Editing an antibody Fv against a Nocardia YbaB/EbfC protein

The target was a YbaB/EbfC family DNA-binding protein from Nocardia.

Target sequence: MTEDLDRLAHRVAELNAAVGEVRGTSYSPDGSVHIEVDIYGAITRLRLNEFAMEHGPERFAELIIDCHDRAHAAAVIDARSAYESVRAQQDSRGIR

Starting Fv, with the heavy and light chains each numbered sequentially: VH: EVQLVQSGAEVKKPGESLKISCKGSGYDFTSSSIGWVRQMPGKGLEWMGMINPENGFSYYSEKFKVQVTISADKSISTAYLQWSSLKASDTAMYYCARLDLKKGYAYTYWGQGTLVTVSS VL: DIVMTQTPLSLSVTPGQPASISCRSSQSLLTSLGRNALHWYLQKPGQSPQLLIYEASNRFSGVPDRFSGSGSGTDFTLKISRVEAEDVGVYYCMQSWQWPITFGQGTKVEIK

This is the structural model for those sequences.
């Protein structure tokens, strides 16, 4: 009973760690905005160059929102892959 | 007026190096990124990559990432595309183009093209 | 990579007749502010590509009003209301939503 719960807790922790380490990144099409996010969409890195502010506030906001959306989509895709990889590895060990 | 003027046609042999240029005028060269587009004989357009001439940041399509180097010298308003060792398969027309943020990131102005012929 | 698929790949048109070219993207090109990062180019024989339509439906400066673009998301159309001899060449759609920037295969338009 206790050993089974410990094994389950370890498998869950492994999955959470793998998914939680994933970052997604993207650039605006002109390279003026670079955003990195975690799987929840929280920005973990933001870089702007001087071009970004010369486009006016509406284009600037569009660049940031679209770049964030792409970065987050990339993070979600990579998180799914990471989850499936660890899950498969865990299942291989559990078969024994 | 905005112009992109490319260097002239090149006839080279396999293994030779080459650096072709794209000079921008009629606008602040550092205000827009420059893209490079390949067109193989009888084929469509392939995006190779871009450079932000303000800070030198470049990005490459995966296909071209180790094949070419994209650079710029903002002091003379010029972007470059270069090969350290040409192959016959590099025979193509190469265009530079200016990305226009106010036109939805369309390439609005294109150079006239540089024909590169690589043969023995 | 976003795949851009054009149909038809070749089109033979009687002068004065309409022409229509389709472009389909493997992902939505619609931006957060409701713009489409989809553009149309014409490459006339022996020339550089030239911009016709940007953001799906806006004619670029100097482009005749017989050219129009429509569509949103993943499906886009370029129409020429009356094809003229000067309209011959290869038409490309291009997406600039994300890197790498990609083009359709091209549609060759000829006069019969």
């Amino acid at each position: 009973m206790t050993e089974d719960l410990d094994r389950l807790a370890h498998r869950v922790a492994e999955l959470n760690a793998a998914v939680g380490e994933v970052r997604g990144t993207s650039y605006s099409p002109d390279g003026s905005v670079h955003i990195e996010v975690d799987i929840y969409g929280a920005i973990t890195r933001l870089r702007l160059n001087e071009f970004a502010m010369e486009h006016g506030p509406e284009r600037f906001a569009e660049l940031i929102i679209d770049c964030h959306d792409r970065a987050h989509a990339a993070a979600v895709i990579d998180a799914r892959s990471a989850y499936e990889s660890v899950r498969a590895q865990q299942d291989s060990r559990g078969i024994r | 007026e905005v112009q992109l003027v490319q260097s002239g046609a090149e006839v080279k042999k396999p293994g030779e190096s080459l650096k072709i240029s794209c000079k921008g005028s009629g606008y602040d060269f550092t205000s827009s990124s420059i893209g490079w587009v390949r067109q193989m004989p009888g084929k469509g357009l392939e995006w190779m990559g871009m450079i932000n001439p303000e800070n030198g940041f470049s990005y490459y399509s995966e296909k071209f990432k180790v094949q070419v180097t994209i650079s710029a010298d903002k002091s003379i308003s010029t972007a470059y595309l270069q090969w350290s060792s040409l192959k016959a398969s590099d025979t193509a027309m190469y265009y530079c183009a200016r990305l226009d943020l106010k036109k939805g990131y369309a390439y609005t102005y294109w150079g006239q093209g540089t024909l590169v012929t690589v043969s023995s | 990579d976003i795949v851009m698929t054009q149909t038809p790949l070749s089109l033979s048109v009687t002068p004065g007749q309409p022409a229509s070219i389709s472009c389909r993207s493997s992902q939505s090109l619609l931006t957060s502010l409701g713009r489409n990062a989809l553009h149309w180019y014409l490459q006339k024989p022996g020339q550089s590509p030239q911009l016709l339509i940007y953001e799906a439906s806006n004619r670029f400066s100097g482009v005749p009003d017989r050219f129009s673009g429509s569509g949103s998301g993943t499906d886009f159309t370029l129409k020429i209301s009356r094809v003229e001899a000067e309209d011959v060449g290869v038409y490309y759609c291009m997406q600039s939503w994300q890197w790498p920037i990609t083009f359709g295969q091209g549609t060759k338009v000829e006069i019969k």

All structures and binding changes here were computed predictions, not measurements.

Following the first edit, G to L at heavy position 104, the Fv was predicted to bind far more weakly than the starting design, which remained the baseline. This CDR-H3 glycine had only grazed target R59, and the leucine variant could not be placed with confidence. The loop may have needed glycine's small size or backbone freedom.

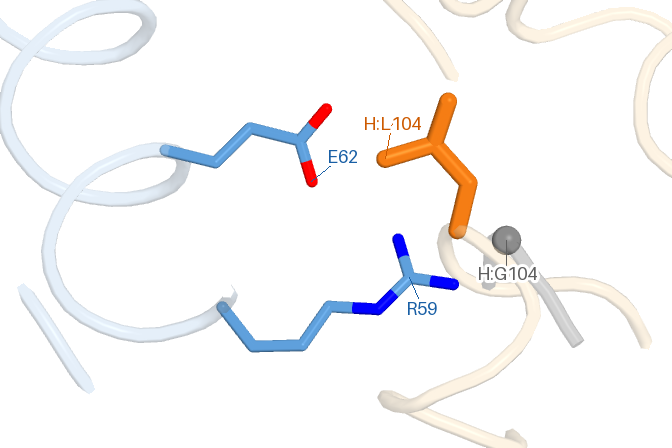
Heavy G to L at position 104, overlaid on the baseline pose, with the old residue gray, the new one orange, and target R59 and E62 blue. These views use one predicted model apiece and draw its polar contacts as dashes; some don't hold up in repeat predictions, and the text doesn't count them.

The variant combining Y to N at heavy position 105 with L to F at light position 33 was predicted to bind far more tightly than the baseline. In CDR-H3, heavy Y105 had rested against target P29 and L63, and asparagine kept only the proline contact. In CDR-L1, light L33 had touched target E62, whereas phenylalanine lay across target E58, A61, E62 and I65 and added a backbone hydrogen bond to E62. The ring's broader coverage of this helix plausibly helped, though neither edit was tested alone. Both were carried forward.

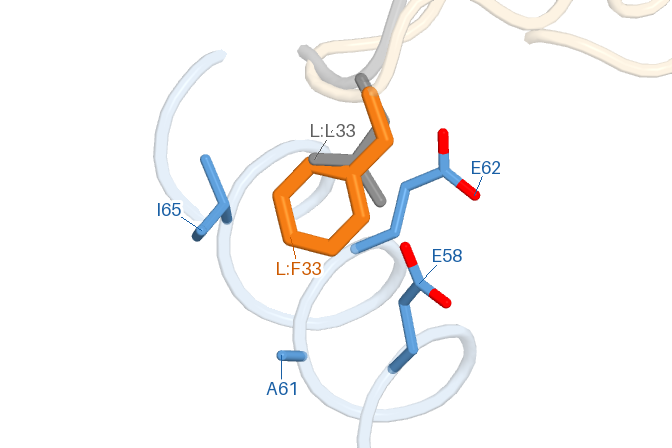
Light L to F at position 33, with target E58, A61, E62 and I65.

In the next step, T to N at light position 31 gave a far worse predicted binder than the new baseline. This CDR-L1 threonine had both packed against target E62 and hydrogen-bonded to it. Asparagine can also donate hydrogen bonds, but no reliable pose emerged, perhaps because its reach and shape differ.

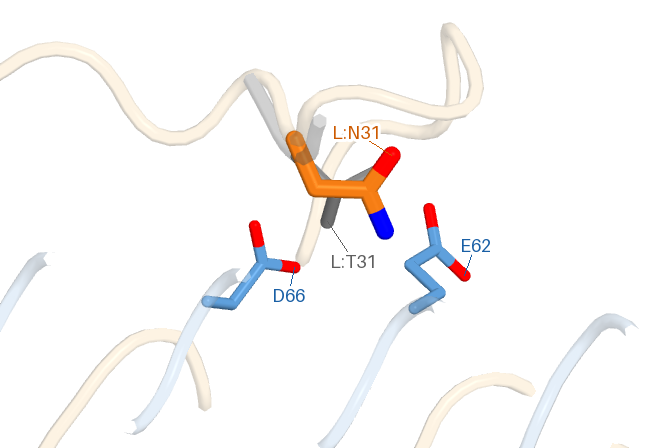
Light T to N at position 31, overlaid on the baseline pose near target E62 and D66.

Relative to the baseline, S to R at heavy position 31 together with N to R at heavy position 105 greatly weakened the modelled association. Heavy S31 in CDR-H1 had skimmed target F51 and E54, while heavy N105 sat against target P29. The variant had no dependable placement. Either long, charged side chain might have been hard to accommodate.

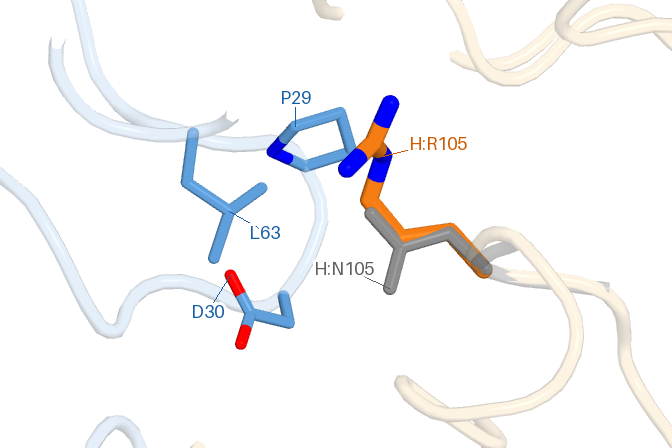
Heavy N to R at position 105, overlaid on the baseline pose near target P29, D30 and L63.

After L to V at heavy position 99 and L to H at heavy position 101, the Fv was expected to bind more weakly. Within CDR-H3, the shorter valine nearly lost contact with target D30. Heavy L101 had packed against target H55 and L63; histidine left L63, touched target D30, F51, E54 and H55, and hydrogen-bonded to D30 and, through the backbone, to H55. Further hydrogen bonds appeared nearby, but the polar gains may not have repaid the lost hydrophobic packing.

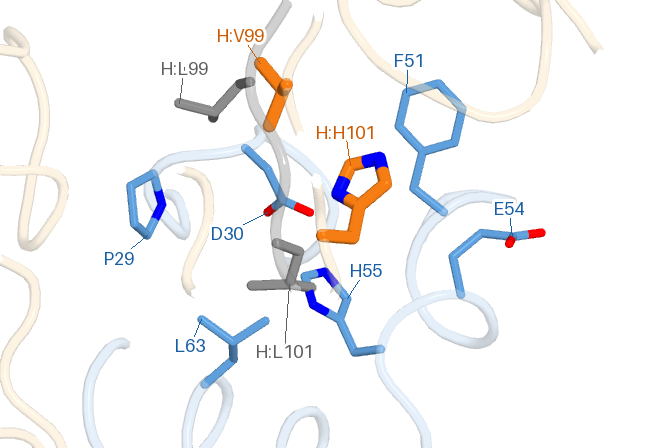
Heavy L to V at position 99 and L to H at position 101, with target D30, F51, H55 and L63.

The variant with F to E at light position 33 was predicted to bind far less tightly than the baseline. It lacked a confident pose. The ring had lain against target E58 and E62, so glutamate probably sacrificed packing while bringing a negative charge to an acidic surface.

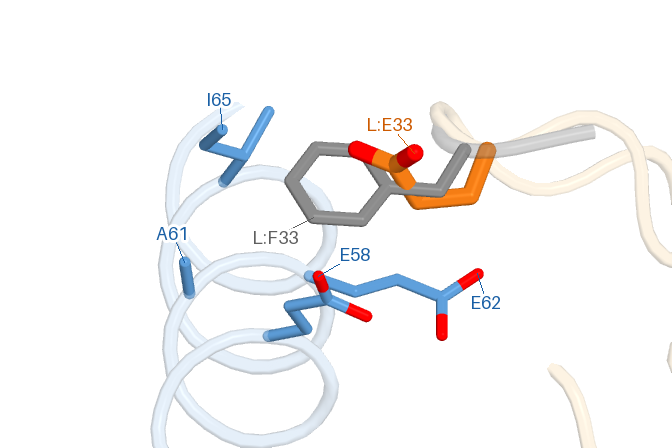
Light F to E at position 33, with target E58, A61, E62 and I65.

Pairing N to D at heavy position 55 with T to R at light position 31 gave about as good a predicted binder as the baseline. Heavy position 55, in CDR-H2, only brushed target N49 with either residue. Light R31 replaced threonine's hydrogen bond with salt bridges to target E62 and D66, but also approached the positive target R59, and heavy N105 lost its packing on target P29. These effects may have cancelled, and neither edit was kept.

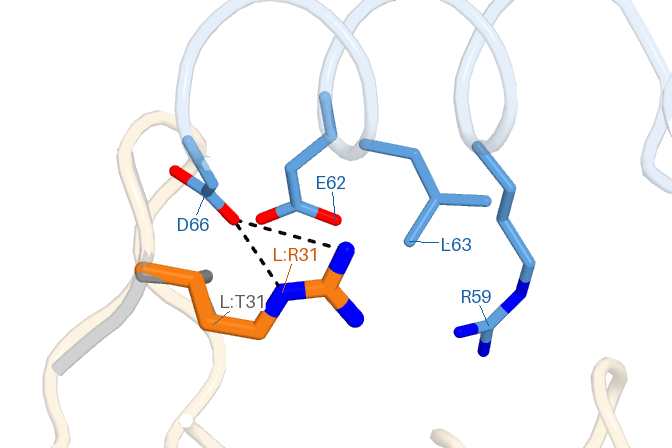
Light T to R at position 31, with target R59, E62, L63 and D66.

Compared with the baseline, T to Y at light position 31 sharply weakened the predicted association. No trustworthy pose was found. The bulky, rigid ring probably could not put its hydroxyl where threonine's had met target E62, and it lacked arginine's flexibility and charge to compensate.

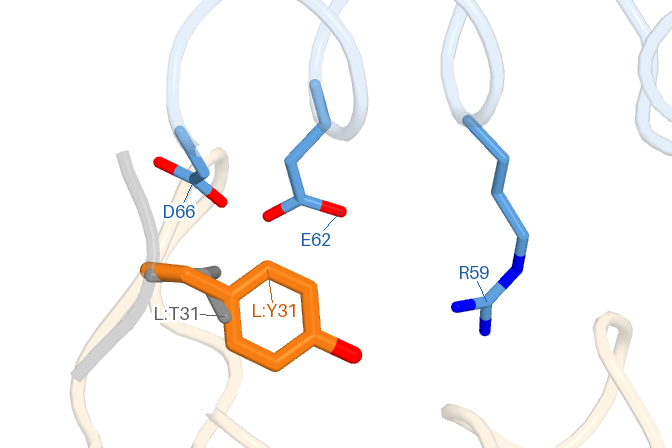
Light T to Y at position 31, overlaid on the baseline pose near target R59, E62 and D66.

Following W to Q at light position 97, predicted binding was far weaker. This CDR-L3 tryptophan had lain against target D66 and R70, with a backbone hydrogen bond to R70. The glutamine variant's placement was uncertain, suggesting that the broad ring mattered even against charged residues, whose side chains also offer surface for packing.

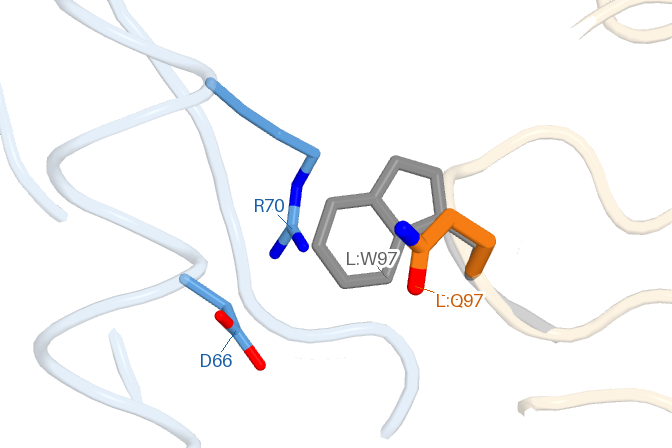
Light W to Q at position 97, overlaid on the baseline pose near target D66 and R70.

The variant with S to L at light position 32 was modelled as binding much less tightly than the baseline. In CDR-L1, serine had hydrogen-bonded to target D66 through both side chain and backbone. Leucine kept the backbone bond and reached target D69, but light T31 lost hold of target E62, and light F33 of target E58. Trading the hydroxyl for bulk apparently disturbed the neighbors too.

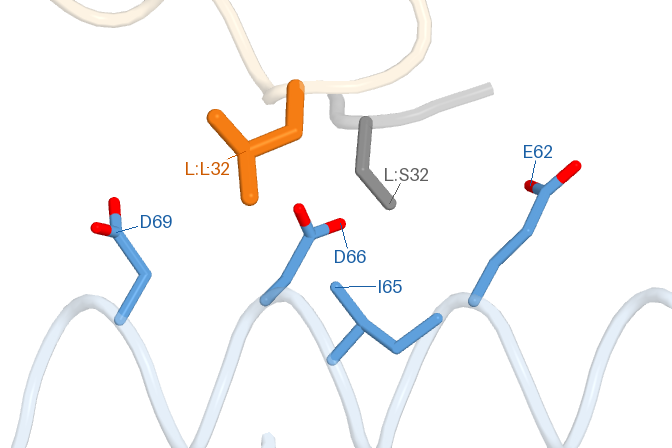
Light S to L at position 32, with target E62, I65, D66 and D69.

Combining N to D at heavy position 105 with T to S at light position 31 produced a far worse predicted binder than the baseline. Heavy D105 formed a salt bridge with target R59, while light E55 in CDR-L2 lost its own bridge to that arginine and light R35 stopped packing against it. Light S31 kept the hydrogen bond to target E62 but not threonine's packing. Either edit could have contributed.

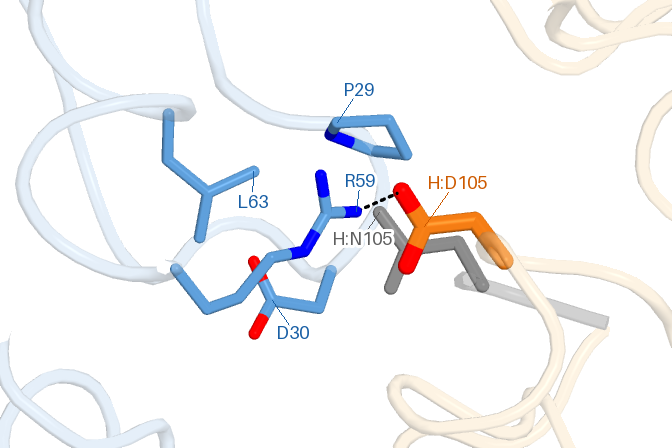
Heavy N to D at position 105, with target P29, D30, R59 and L63.

Relative to the baseline, N to Y at heavy position 52 weakened the computed association. Both residues packed against target F51 from CDR-H2, and light Q98 gained a contact with target R70, so the contacts did not explain the decline.

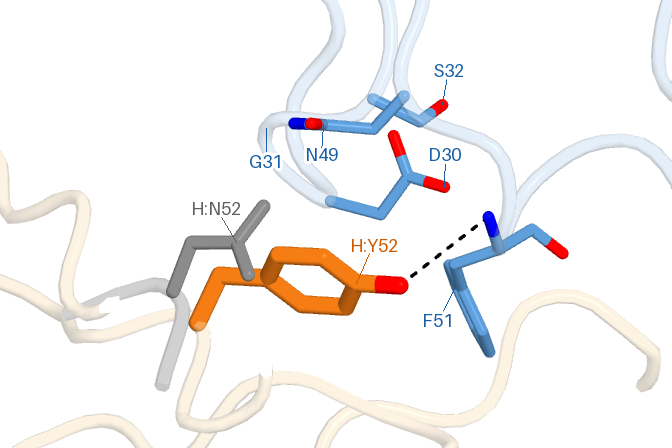
Heavy N to Y at position 52, with target D30, G31, N49 and F51.

After F to W at heavy position 57, the Fv was predicted to bind about as strongly as before. The CDR-H2 ring switched partners from target Y27 to R47, and heavy K102 gained packing against target H55. The trade appeared even, and the baseline kept phenylalanine.

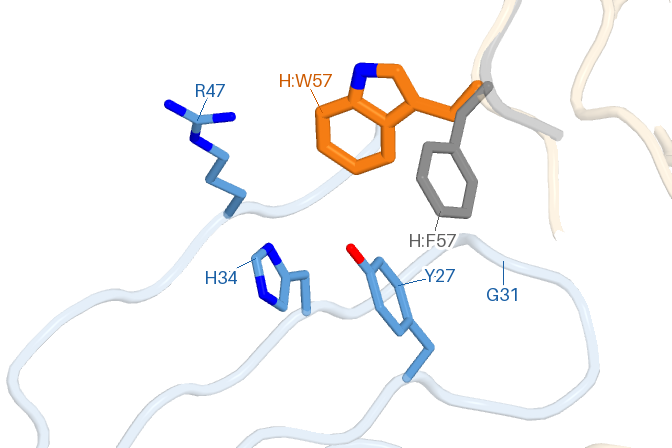
Heavy F to W at position 57, with target Y27, G31, H34 and R47.

The variant with R to H at light position 35 was expected to bind far less tightly than the baseline. This CDR-L1 arginine had formed a salt bridge with target E62 and packed against target R59 despite their like charges. Histidine, shorter and mostly neutral, probably could not maintain the bridge, and no reliable pose emerged.

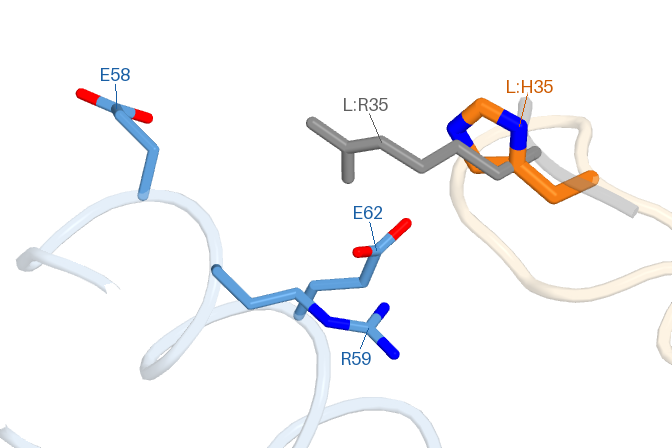
Light R to H at position 35, with target E58, R59 and E62.

In the following step, W to L at light position 99 gave a better predicted binder than the baseline. The CDR-L3 tryptophan had covered target Y27, P29 and G31 and hydrogen-bonded to the P29 backbone, whereas leucine only packed against P29. Elsewhere, heavy S31 gained a backbone hydrogen bond to target H55, and heavy S33 and M50 met target D30, although heavy N105 and light F33 gave up some contact. The smaller side chain may have let the heavy chain settle differently. The edit was carried forward.

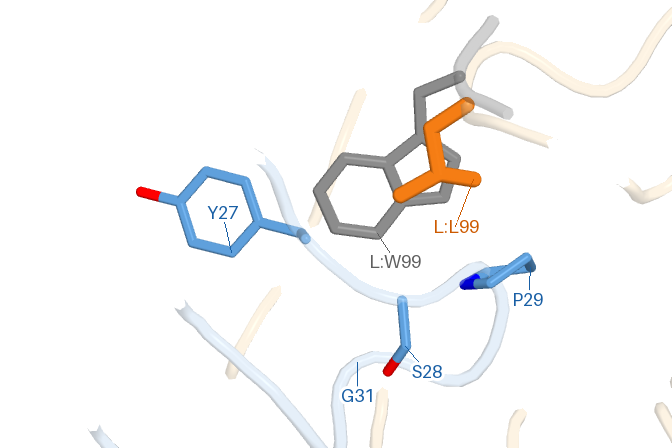
Light W to L at position 99, with target Y27, S28, P29 and G31.

Against this new baseline, W to N at light position 97 weakened the predicted association. The backbone hydrogen bond to target R70 survived, but packing against target D66 and R70 vanished. As with glutamine, a small amide seemed unable to replace the ring's surface.

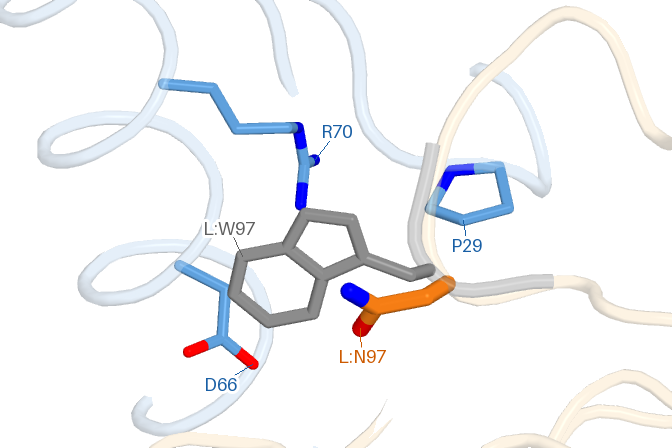
Light W to N at position 97, with target P29, D66 and R70.

Following N to D at heavy position 105, this time alone, modelled binding was weaker. Asparagine had by now only grazed target P29, D30 and L63. Aspartate packed against P29 and formed a salt bridge with target R59, but sat near the negative target D30, while heavy S31 lost its bond to target H55. Repulsion and rearrangement may have outweighed the bridge.

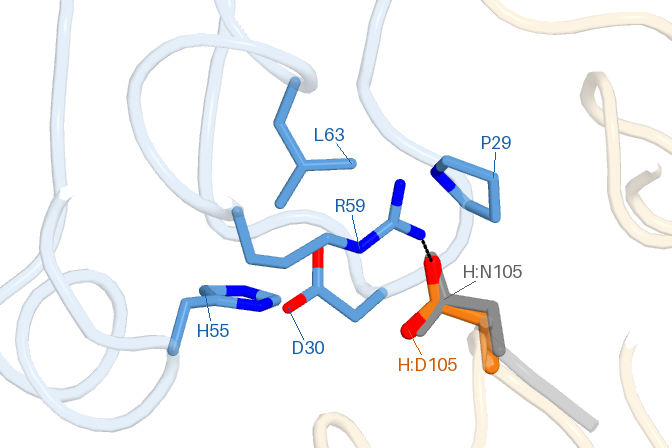
Heavy N to D at position 105, with target P29, D30, H55 and R59.

The variant with N to V at heavy position 52 was predicted to bind more tightly than the baseline. Asparagine had touched target F51 and, in this baseline, hydrogen-bonded to the backbone of target D30. Valine dropped that bond and packed against target G31 and F51, while heavy Y59 met target Y27 and light F33 regained its backbone bond to target E62. Given the earlier tyrosine result, this site seemed to suit a compact nonpolar residue. The edit was kept.

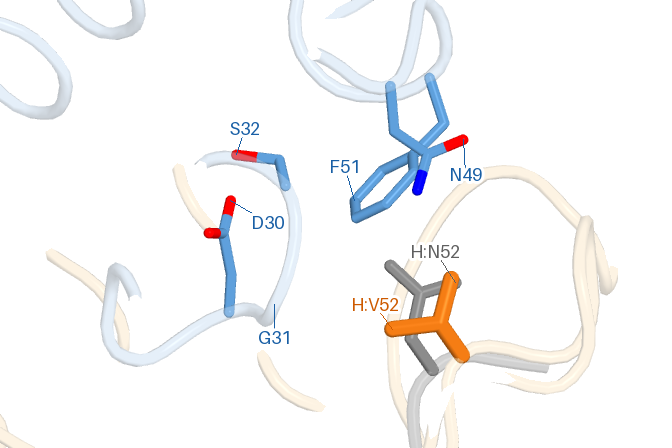
Heavy N to V at position 52, with target D30, G31, N49 and F51.

The best design overall carried N to V at heavy position 52, Y to N at heavy position 105, L to F at light position 33 and W to L at light position 99. It was predicted to bind far better than the start, with a confidently modelled interface.

Final sequence: VH: EVQLVQSGAEVKKPGESLKISCKGSGYDFTSSSIGWVRQMPGKGLEWMGMIVPENGFSYYSEKFKVQVTISADKSISTAYLQWSSLKASDTAMYYCARLDLKKGNAYTYWGQGTLVTVSS VL: DIVMTQTPLSLSVTPGQPASISCRSSQSLLTSFGRNALHWYLQKPGQSPQLLIYEASNRFSGVPDRFSGSGSGTDFTLKISRVEAEDVGVYYCMQSWQLPITFGQGTKVEIK

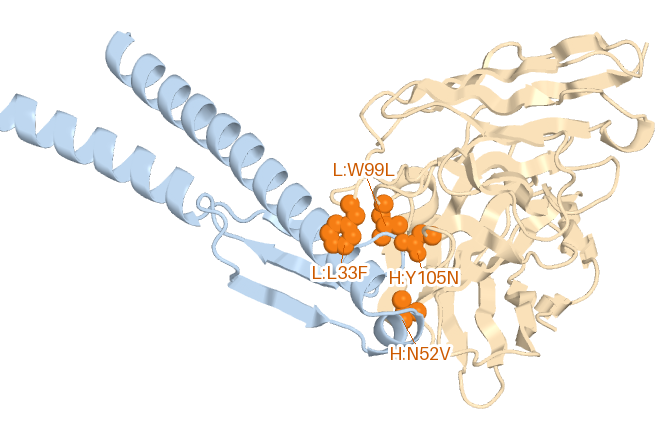
The whole final complex, with the target pale blue, the Fv pale orange and side chains that differ from the start as orange spheres.

The predictions favored a light chain fitted closely to the target helix running through E58 to R70. Light T31 and S32 offered small hydroxyl side chains to target E62 and D66, light R35 and E55 paired with target E62 and R59 respectively, and light F33 and W97 supplied broad aromatic surfaces. Around target P29 to G31, F51 and L63, the predictions favored moderately sized nonpolar residues, namely light L99 and heavy V52, L99 and L101, alongside a neutral heavy N105. Heavy position 57 accepted either phenylalanine or tryptophan.

The predictions argued against acids at light position 33 or heavy position 105, bulk at light position 32 or heavy positions 52 and 104, asparagine or tyrosine at light position 31, histidine at light position 35, and amides in place of light W97. Added salt bridges or hydrogen bonds did not improve predicted binding when they came with a nearby like charge or displaced leucine packing in CDR-H3.